# Design review: a minibinder for a YokE-like PH domain-containing protein

The target was a YokE-like PH domain-containing protein from a Poribacteria bacterium.

Target sequence: MVDFGSLPNRIQQIAKAELQPDEQICLCVLGRSSLLHPDFVLITNRRVLILDEKYMGSLAVSYANVRCNLPFSDINTVNLARFLKHRILGQARLEINVKRNMYCIDNMSYREARRAHTLIAQHIQNENGHILDIPDCTT

Starting binder sequence: GKLTPAQQDRLELLRLMYAWVDHGDSPEDSRRGFADLHNFYKAKQGLNVDQTIAAFPILYREMLAAADQGREEVAELEEEAQ

Backbone model:
Amino acid sequence: MVDFGSLPNRIQQIAKAELQPDEQICLCVLGRSSLLHPDFVLITNRRVLILDEKYMGSLAVSYANVRCNLPFSDINTVNLARFLKHRILGQARLEINVKRNMYCIDNMSYREARRAHTLIAQHIQNENGHILDIPDCTT
Amino acid sequence: GKLTPAQQDRLELLRLMYAWVDHGDSPEDSRRGFADLHNFYKAKQGLNVDQTIAAFPILYREMLAAADQGREEVAELEEEAQ
Repeated sequence: MVDFGSLPNRIQQIAKAELQPDEQICLCVLGRSSLLHPDFVLITNRRVLILDEKYMGSLAVSYANVRCNLPFSDINTVNLARFLKHRILGQARLEINVKRNMYCIDNMSYREARRAHTLIAQHIQNENGHILDIPDCTT
Repeated sequence: GKLTPAQQDRLELLRLMYAWVDHGDSPEDSRRGFADLHNFYKAKQGLNVDQTIAAFPILYREMLAAADQGREEVAELEEEAQ
């Protein structure tokens, strides 16, 4: 888990612009779905946001981007995968299934991937009519 | 030319680690990438499996640092060309 304030300023700014006034960040974690570009994963009380930085062709200009916006109501399942590389490096891959698409955050620390998995799974259960017992998000 | 044999070996280890992490998208590919790294360490340094595994976190951090540095250098050169 990383502190939101320690993220790149461009990532913080686009996250603040994207979040609604009553929306809280419950968990902030890092992955590398591309080894050249880190993923910034925000799990809020409403959704999973995956932010990254994009480069514009040969200009190599980095700017913040909302790569995924996944409300819990759209998420079918969430899974952890641990291949040999993950076990050796203390990592895991988080797989989020939305209808017929799968979104992956790879190369996350295992501890953070487990926390993200548990939190998302709890929110999915609440969307399916279970009584809410998810801990309050804190920032 | 200009690279020593040790520097060439280190670059090849970084390349193999990069390919393993970036292309290890299945259990089979992840096992193949491990075998490639172990075979290289064994051939060049005589490392057994346990010693190879102990080297991986260090090599992984070096791979990430090299990738981040290379990206920064390309970005700077492209900015200056404008």

However plausible, the structures and binding effects described here are computed predictions, not measurements.

## 1. Tyr60 to Glu

Tyr60 to Glu was predicted to make the binder far looser than the starting design, and was not kept. In helix 3, the tyrosine had rested against target Leu89 and hydrogen-bonded to target Gln91. The candidate could not be placed reliably on the target, perhaps because a charged carboxylate was a poor substitute for a ring beside leucine.

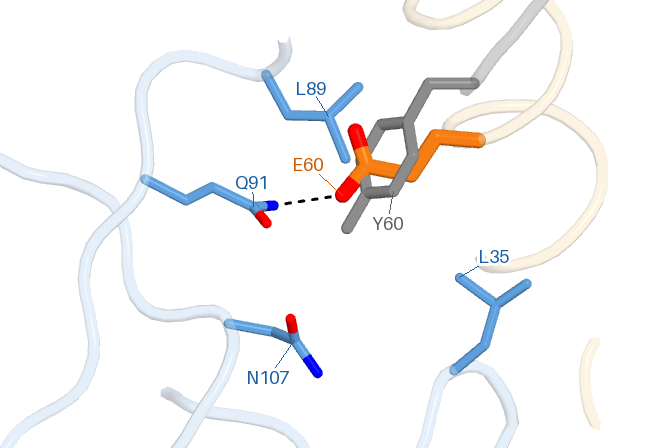
Tyr60 to Glu near target Leu35, Leu89, Gln91 and Asn107, with the old side chain gray, the new one orange and target residues blue. In every panel, a dashed line is a polar contact in that particular model; the description keeps to bonds found in a majority of the models.

## 2. Pro27 to Thr and Phe34 to Leu

Pro27 to Thr and Phe34 to Leu were modeled together in helix 2 and appeared to impair binding severely, so neither was kept. The proline had touched target Phe83, and the phenylalanine target Leu84 and Ile88. No dependable binding arrangement emerged. Leucine may have covered that hydrophobic pair less well, but neither replacement was tested alone.

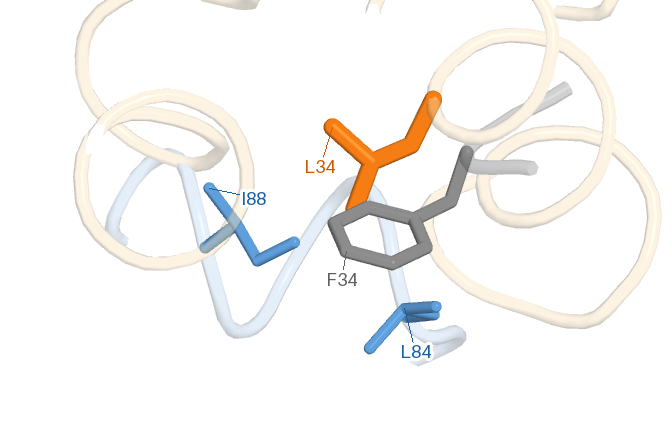
Phe34 to Leu near target Leu84 and Ile88, with the candidate superimposed on the earlier pose.

## 3. Pro27 to Glu

Judged against the starting design, the Pro27 to Glu candidate's predicted hold on the target was firmer, and it became the best design so far. Glutamate preserved the contact with target Phe83 while adding a hydrogen bond to the target's Leu84 backbone and a salt bridge to its Arg87. These polar links probably explained the gain, perhaps helped by binder Ser30 settling against target Leu84 and Lys85.

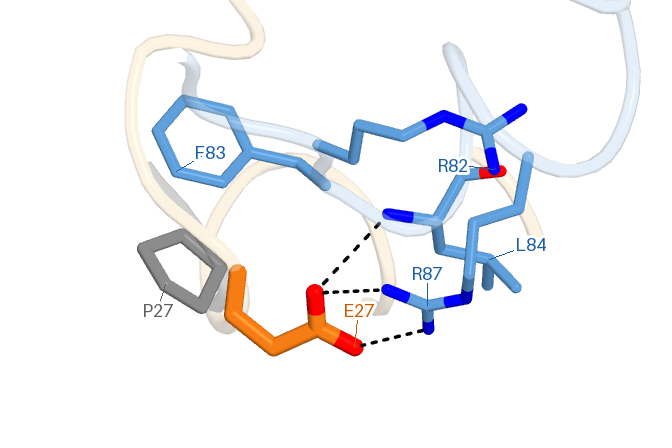
Pro27 to Glu among target Arg82, Phe83, Leu84 and Arg87.

## 4. Arg71 to Gly

Arg71 to Gly was predicted to make the binder neither tighter nor looser than the best design so far, and arginine stayed. This loop residue had hydrogen-bonded to the backbone of target Leu36, which glycine only grazed. The bond apparently contributed little.

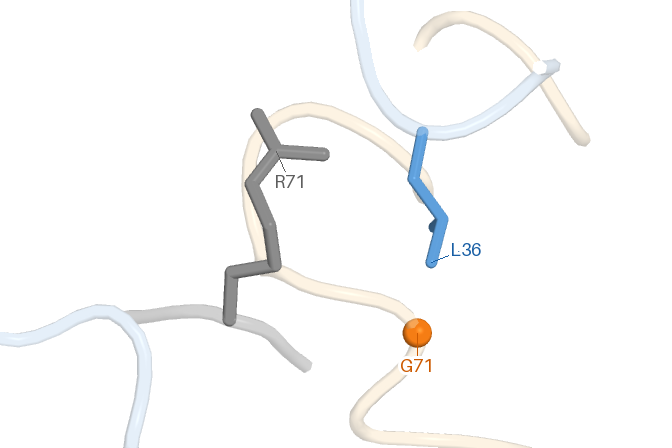
Arg71 to Gly near target Leu36, with the old binder superimposed on the new pose.

## 5. Asp25 to Trp and Leu64 to Met

Modeling Asp25 to Trp with Leu64 to Met suggested greatly impaired binding, and both were dropped. Loop residue Asp25 had formed a salt bridge with target Arg93, despite lying near target Asp106. In helix 3, Leu64 had met target Arg32 and Leu35. The candidate's placement was uncertain. A bulky indole may have crowded the loop, although the methionine could also have been responsible.

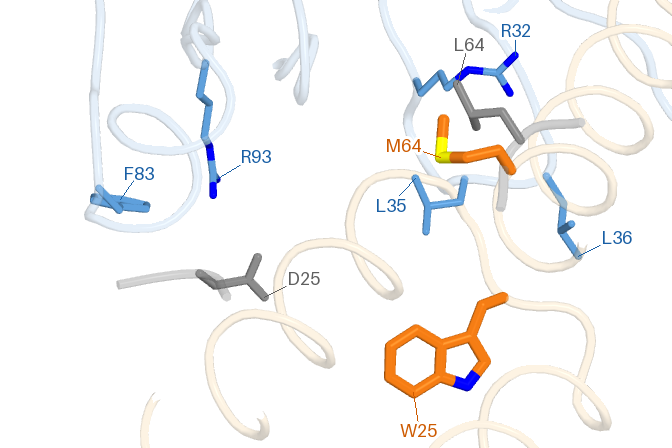
Asp25 to Trp and Leu64 to Met, superimposed on the earlier pose, near target Arg32, Leu35, Leu36, Phe83 and Arg93.

## 6. Met63 to Phe

Against the best design so far, the Met63 to Phe candidate's computed hold was firmer, and the replacement was carried forward. From helix 3, methionine had reached target Leu35, whereas the ring spanned Leu35 and Leu36. Broader hydrophobic cover was a plausible cause. Nearby packing also shifted, with binder Pro57 now meeting target Ile88 and Leu89.

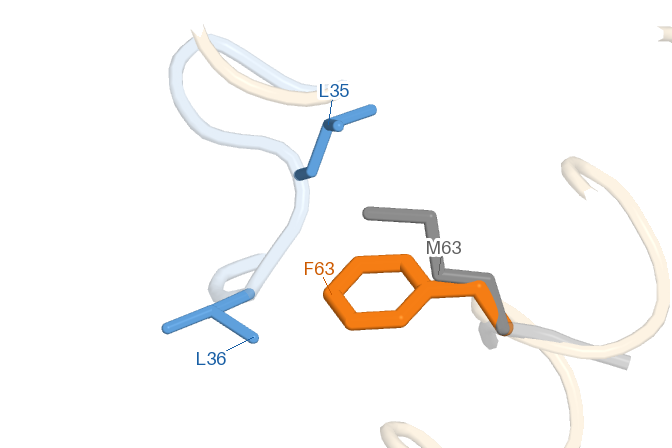
Met63 to Phe beside target Leu35 and Leu36.

## 7. Tyr60 to Trp

Tyr60 to Trp was expected to give a much looser binder than the best design so far, and was set aside. Tryptophan still lay against target Leu35 and Leu89 but lost both packing and hydrogen bonding with target Gln91. Binder Val21 and Asp22 also left target Leu35, and binder Gly24 lost its backbone hydrogen bond to target Lys85. The larger ring seemed to disturb the fit beyond its own site.

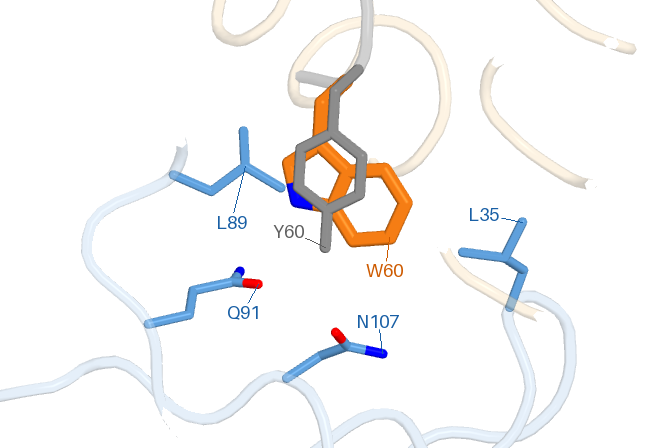
Tyr60 to Trp among target Leu35, Leu89, Gln91 and Asn107.

## 8. Pro57 to Phe and Tyr60 to Trp

The modeled pairing of Pro57 to Phe and Tyr60 to Trp appeared to impair binding and was not adopted. In helix 3, Phe57 kept the proline's contact with target Leu89 but gave up Ile88. Tryptophan again lacked the hydrogen bond to target Gln91. The penalty was milder than with tryptophan alone, possibly because binder Val21 and Asp22 stayed against target Leu35.

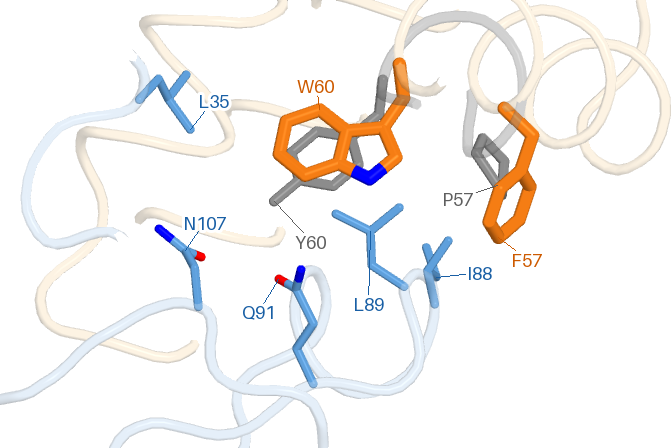
Pro57 to Phe and Tyr60 to Trp near target Leu35, Ile88, Leu89 and Gln91.

## 9. Asn39 to Ala

Compared with the best design so far, the Asn39 to Ala candidate's predicted hold was neither firmer nor looser. Neither side chain at this helix 2 position made lasting contact with the target, and asparagine was retained.

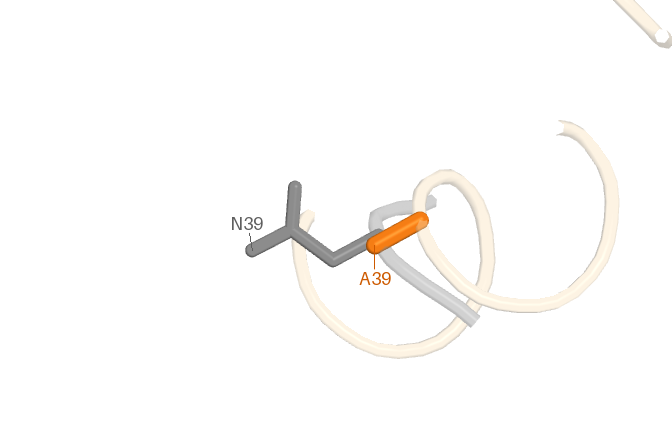
Asn39 to Ala, with no target residue near enough to draw.

## 10. Asp25 to Asn

Asp25 to Asn left the binder about as tight in the prediction, so aspartate stayed. The neutral amide gave up the salt bridge and only brushed target Arg93 and Phe83. That charge pair seemed dispensable, as salt bridges often are when water competes for both partners.

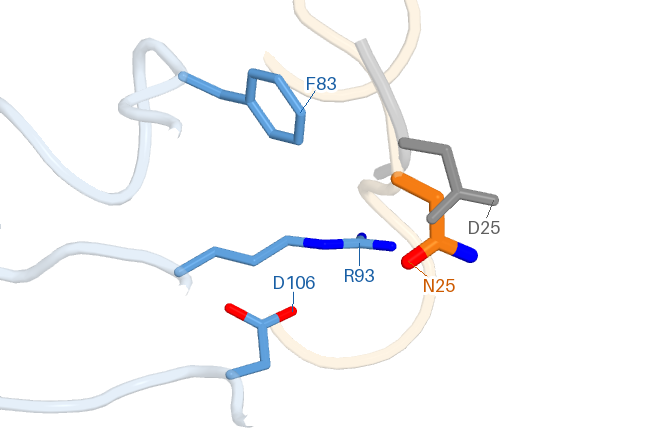
Asp25 to Asn near target Phe83, Arg93 and Asp106.

## 11. Tyr18 to Arg, Phe56 to Val and Glu72 to Asp

Tyr18 to Arg, Phe56 to Val and Glu72 to Asp were modeled together and appeared to enhance binding, so all were carried forward. In helix 1, Arg18 lay against target Leu35 as tyrosine had. In helix 3, the smaller Val56 scarcely reached target Leu89, which the ring had contacted. Loop residue Asp72 met target Leu36, whereas glutamate had lacked a stable partner. Elsewhere, binder Trp20 gained contact with target Leu89. These mixed changes did not identify the source of the gain.

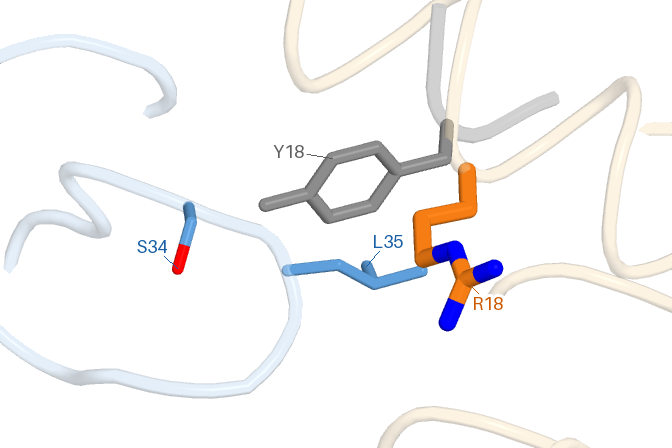
Tyr18 to Arg beside target Ser34 and Leu35.

## 12. Arg18 to Leu, Arg31 to Val and Tyr60 to Glu

With Arg18 to Leu, Arg31 to Val and Tyr60 to Glu, the predicted hold was looser than that of the best design so far, and none was kept. Leu18 added contact with target Leu36, while Val31 in helix 2 stayed on target Leu84 and removed a positive charge near target Arg87. Glu60 still touched target Leu89 and hydrogen-bonded to Gln91, but lost Leu35. Given candidate 1, glutamate was the likeliest cause, suggesting that the hydrogen bond was insufficient without the ring.

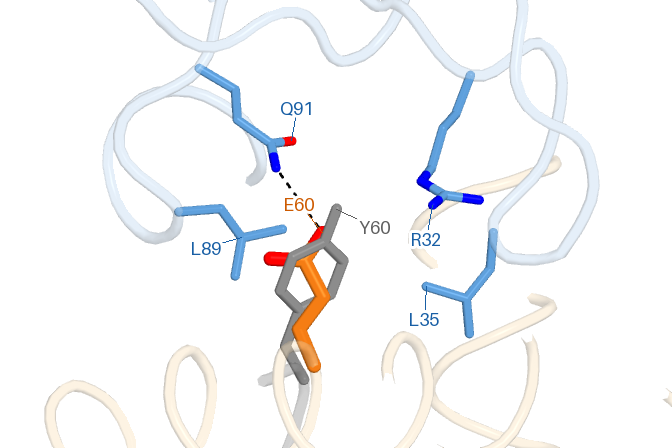
Tyr60 to Glu among target Arg32, Leu35, Leu89 and Gln91.

## 13. Asp72 to Glu

Asp72 to Glu was predicted to make the binder neither tighter nor looser, and aspartate remained. Glutamate lost the contact with target Leu36, while binder Arg18 picked one up. This reversal suggested that the gain in candidate 11 had come from position 18, position 56 or both.

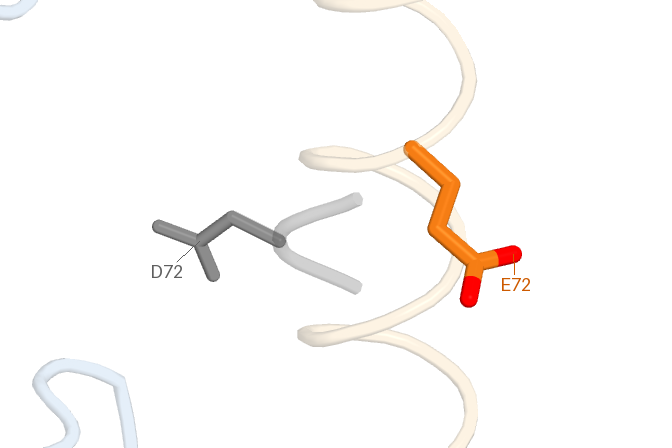
Asp72 to Glu, with the old binder superimposed on the new pose and no target residue near enough to draw.

## 14. Asp72 to Leu

When modeled, Asp72 to Leu appeared to leave binding essentially unaffected, and it was not adopted. Leucine met target Leu59 in place of Leu36. Binder Met17 gained contact with target Leu35, but binder Phe63 lost target Leu36, so the changes in packing may have offset each other.

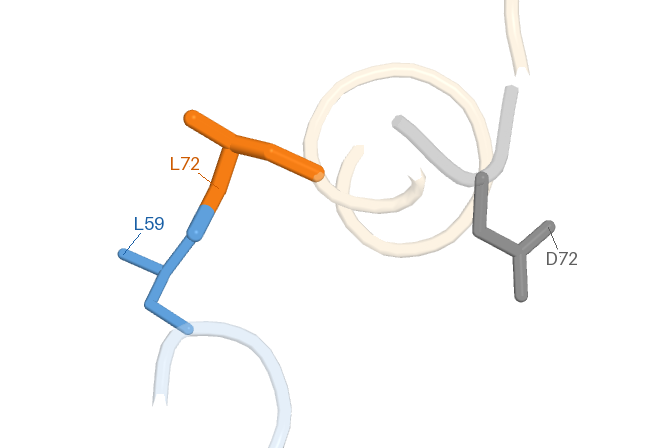
Asp72 to Leu near target Leu59, with the old binder superimposed on the new pose.

## 15. Asp25 to Asn

Judged against the best design so far, which now carried candidate 11's replacements, Asp25 to Asn gave much the same computed hold and was not kept. It removed a negative charge near target Asp106, leaving only glancing contacts with that residue and target Phe83, Lys85 and Arg93. Any repulsion had apparently cost little.

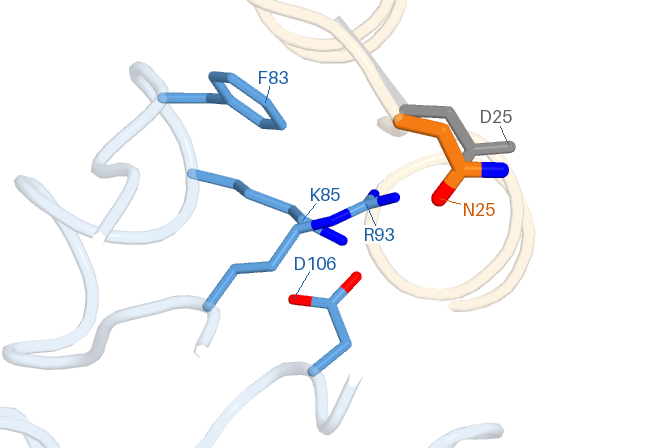
Asp25 to Asn near target Phe83, Lys85, Arg93 and Asp106.

## 16. Trp20 to Gly, Val21 to Leu and Gly24 to Leu

Trp20 to Gly, Val21 to Leu and Gly24 to Leu were predicted to make a looser binder, and were dropped. In helix 1, Gly20 lost the indole's contacts with target Lys85, Ile88 and Leu89. Leu21 kept its backbone hydrogen bond to target Lys85 but moved its packing from target Leu35 to Lys85 and Leu89. Loop residue Leu24 leaned on target Lys85, with its backbone hydrogen bond switching from that residue to target Arg93. Glycine may have destabilized the helix, or the leucines may have fitted poorly; the combination could not distinguish these causes.

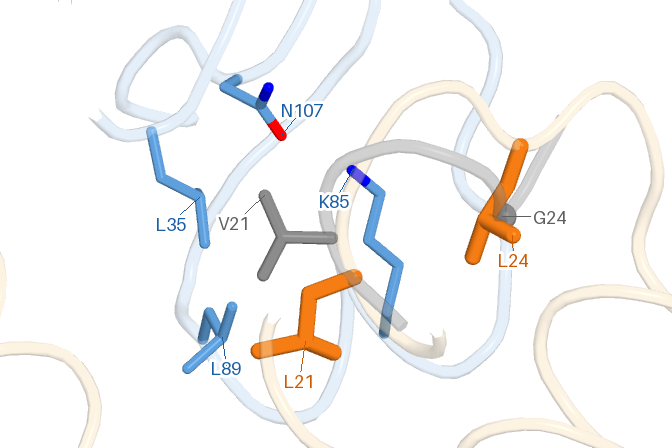
Val21 to Leu and Gly24 to Leu near target Leu35, Lys85, Leu89 and Asn107.

## 17. Phe63 to Met and Leu64 to Val

Phe63 to Met and Leu64 to Val, modeled together, appeared to enhance binding and became part of the best design so far. Met63 kept target Leu35 but released Leu36, which binder Arg18 and Ala67 now covered. Val64 stayed against target Arg32. Since phenylalanine had outranked methionine in candidate 6, the preference at position 63 may have depended on its surroundings, or valine may have outweighed a loss there.

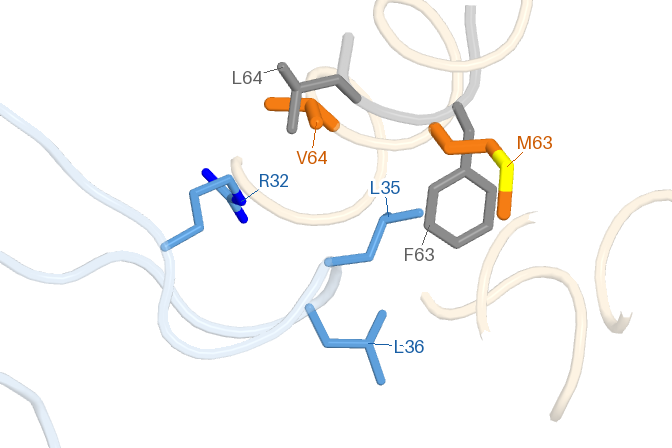
Phe63 to Met and Leu64 to Val beside target Arg32, Leu35 and Leu36.

## 18. Trp20 to Ala

Relative to the best design so far, the Trp20 to Ala candidate's predicted hold was about equal, and tryptophan stayed. Alanine lost target Ile88 and Leu89 and only skimmed Lys85, while binder Val56 gained contact with target Ile88. The indole thus seemed less important than its contacts implied, making its loss alone an unlikely explanation for candidate 16.

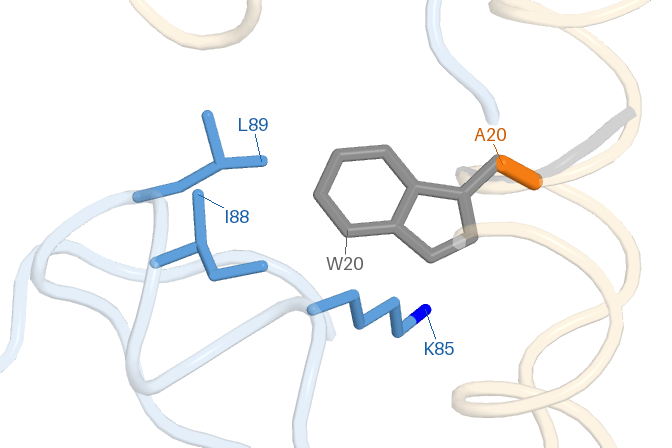
Trp20 to Ala near target Lys85, Ile88 and Leu89.

## 19. Gly24 to Ser

Gly24 to Ser was expected to make the binder neither tighter nor looser, and was not retained. Serine rested against target Lys85, which glycine had only grazed, but binder Ser30 lost its packing on the same lysine. The loop appeared to tolerate a small side chain without benefiting from it.

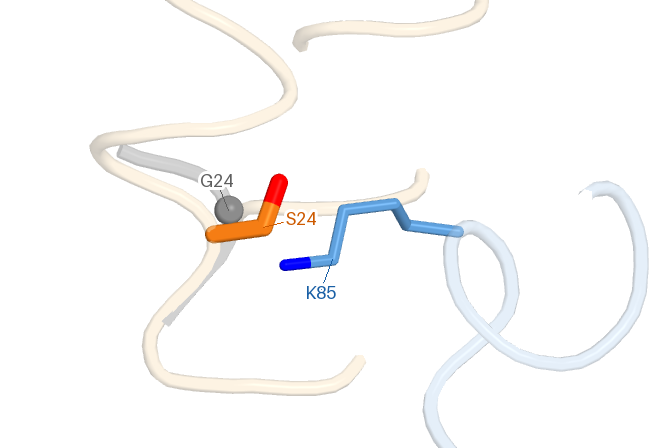
Gly24 to Ser beside target Lys85.

## The overall best design

Candidate 17 ranked highest, with far better predicted binding than the starting design. It carried Tyr18 to Arg, Pro27 to Glu, Phe56 to Val, Leu64 to Val and Glu72 to Asp.

Final binder sequence: GKLTPAQQDRLELLRLMRAWVDHGDSEEDSRRGFADLHNFYKAKQGLNVDQTIAAVPILYREMVAAADQGRDEVAELEEEAQ

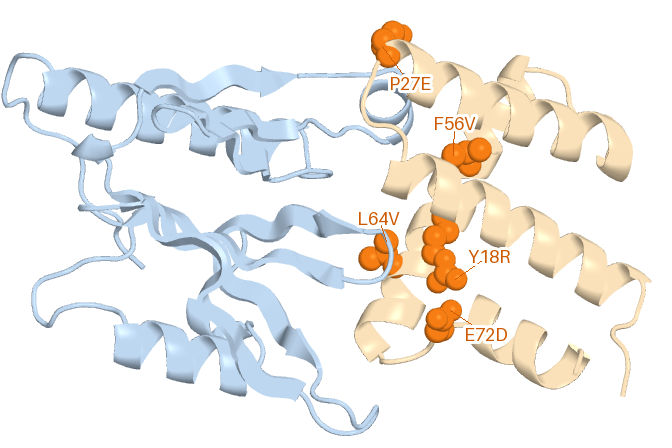
The final complex, with the target pale blue, the binder pale orange and side chains that differ from the start as orange spheres.

## What the target wants from a binder

The predictions favored hydrophobic cover over the target's Leu84, Ile88 and Leu89 helix and its Leu35 and Leu36 loop. Binder Phe34, Ile53 and Pro57 covered the helix, while Val21, Met63 and Ala67 covered the loop. Binder Tyr60 bridged these patches, combining a ring of suitable size with a hydrogen bond to target Gln91.

Around that core, the predictions favored glutamate at binder position 27, facing target Arg87 and the Leu84 backbone. Binder Ser30 hydrogen-bonded to the target backbone and binder Asp68 paired with target Arg32, although neither was varied. Binder Arg18, Val56 and Val64 were favored only in combinations. Single replacements at binder positions 20, 24, 25, 39, 71 and 72 made little predicted difference.

The clearest choices to avoid were glutamate and tryptophan at binder position 60. With less certainty, because they came with other replacements, the predictions also disfavored shrinking binder Phe34, placing glycine in helix 1 and putting bulky side chains at loop positions 24 and 25.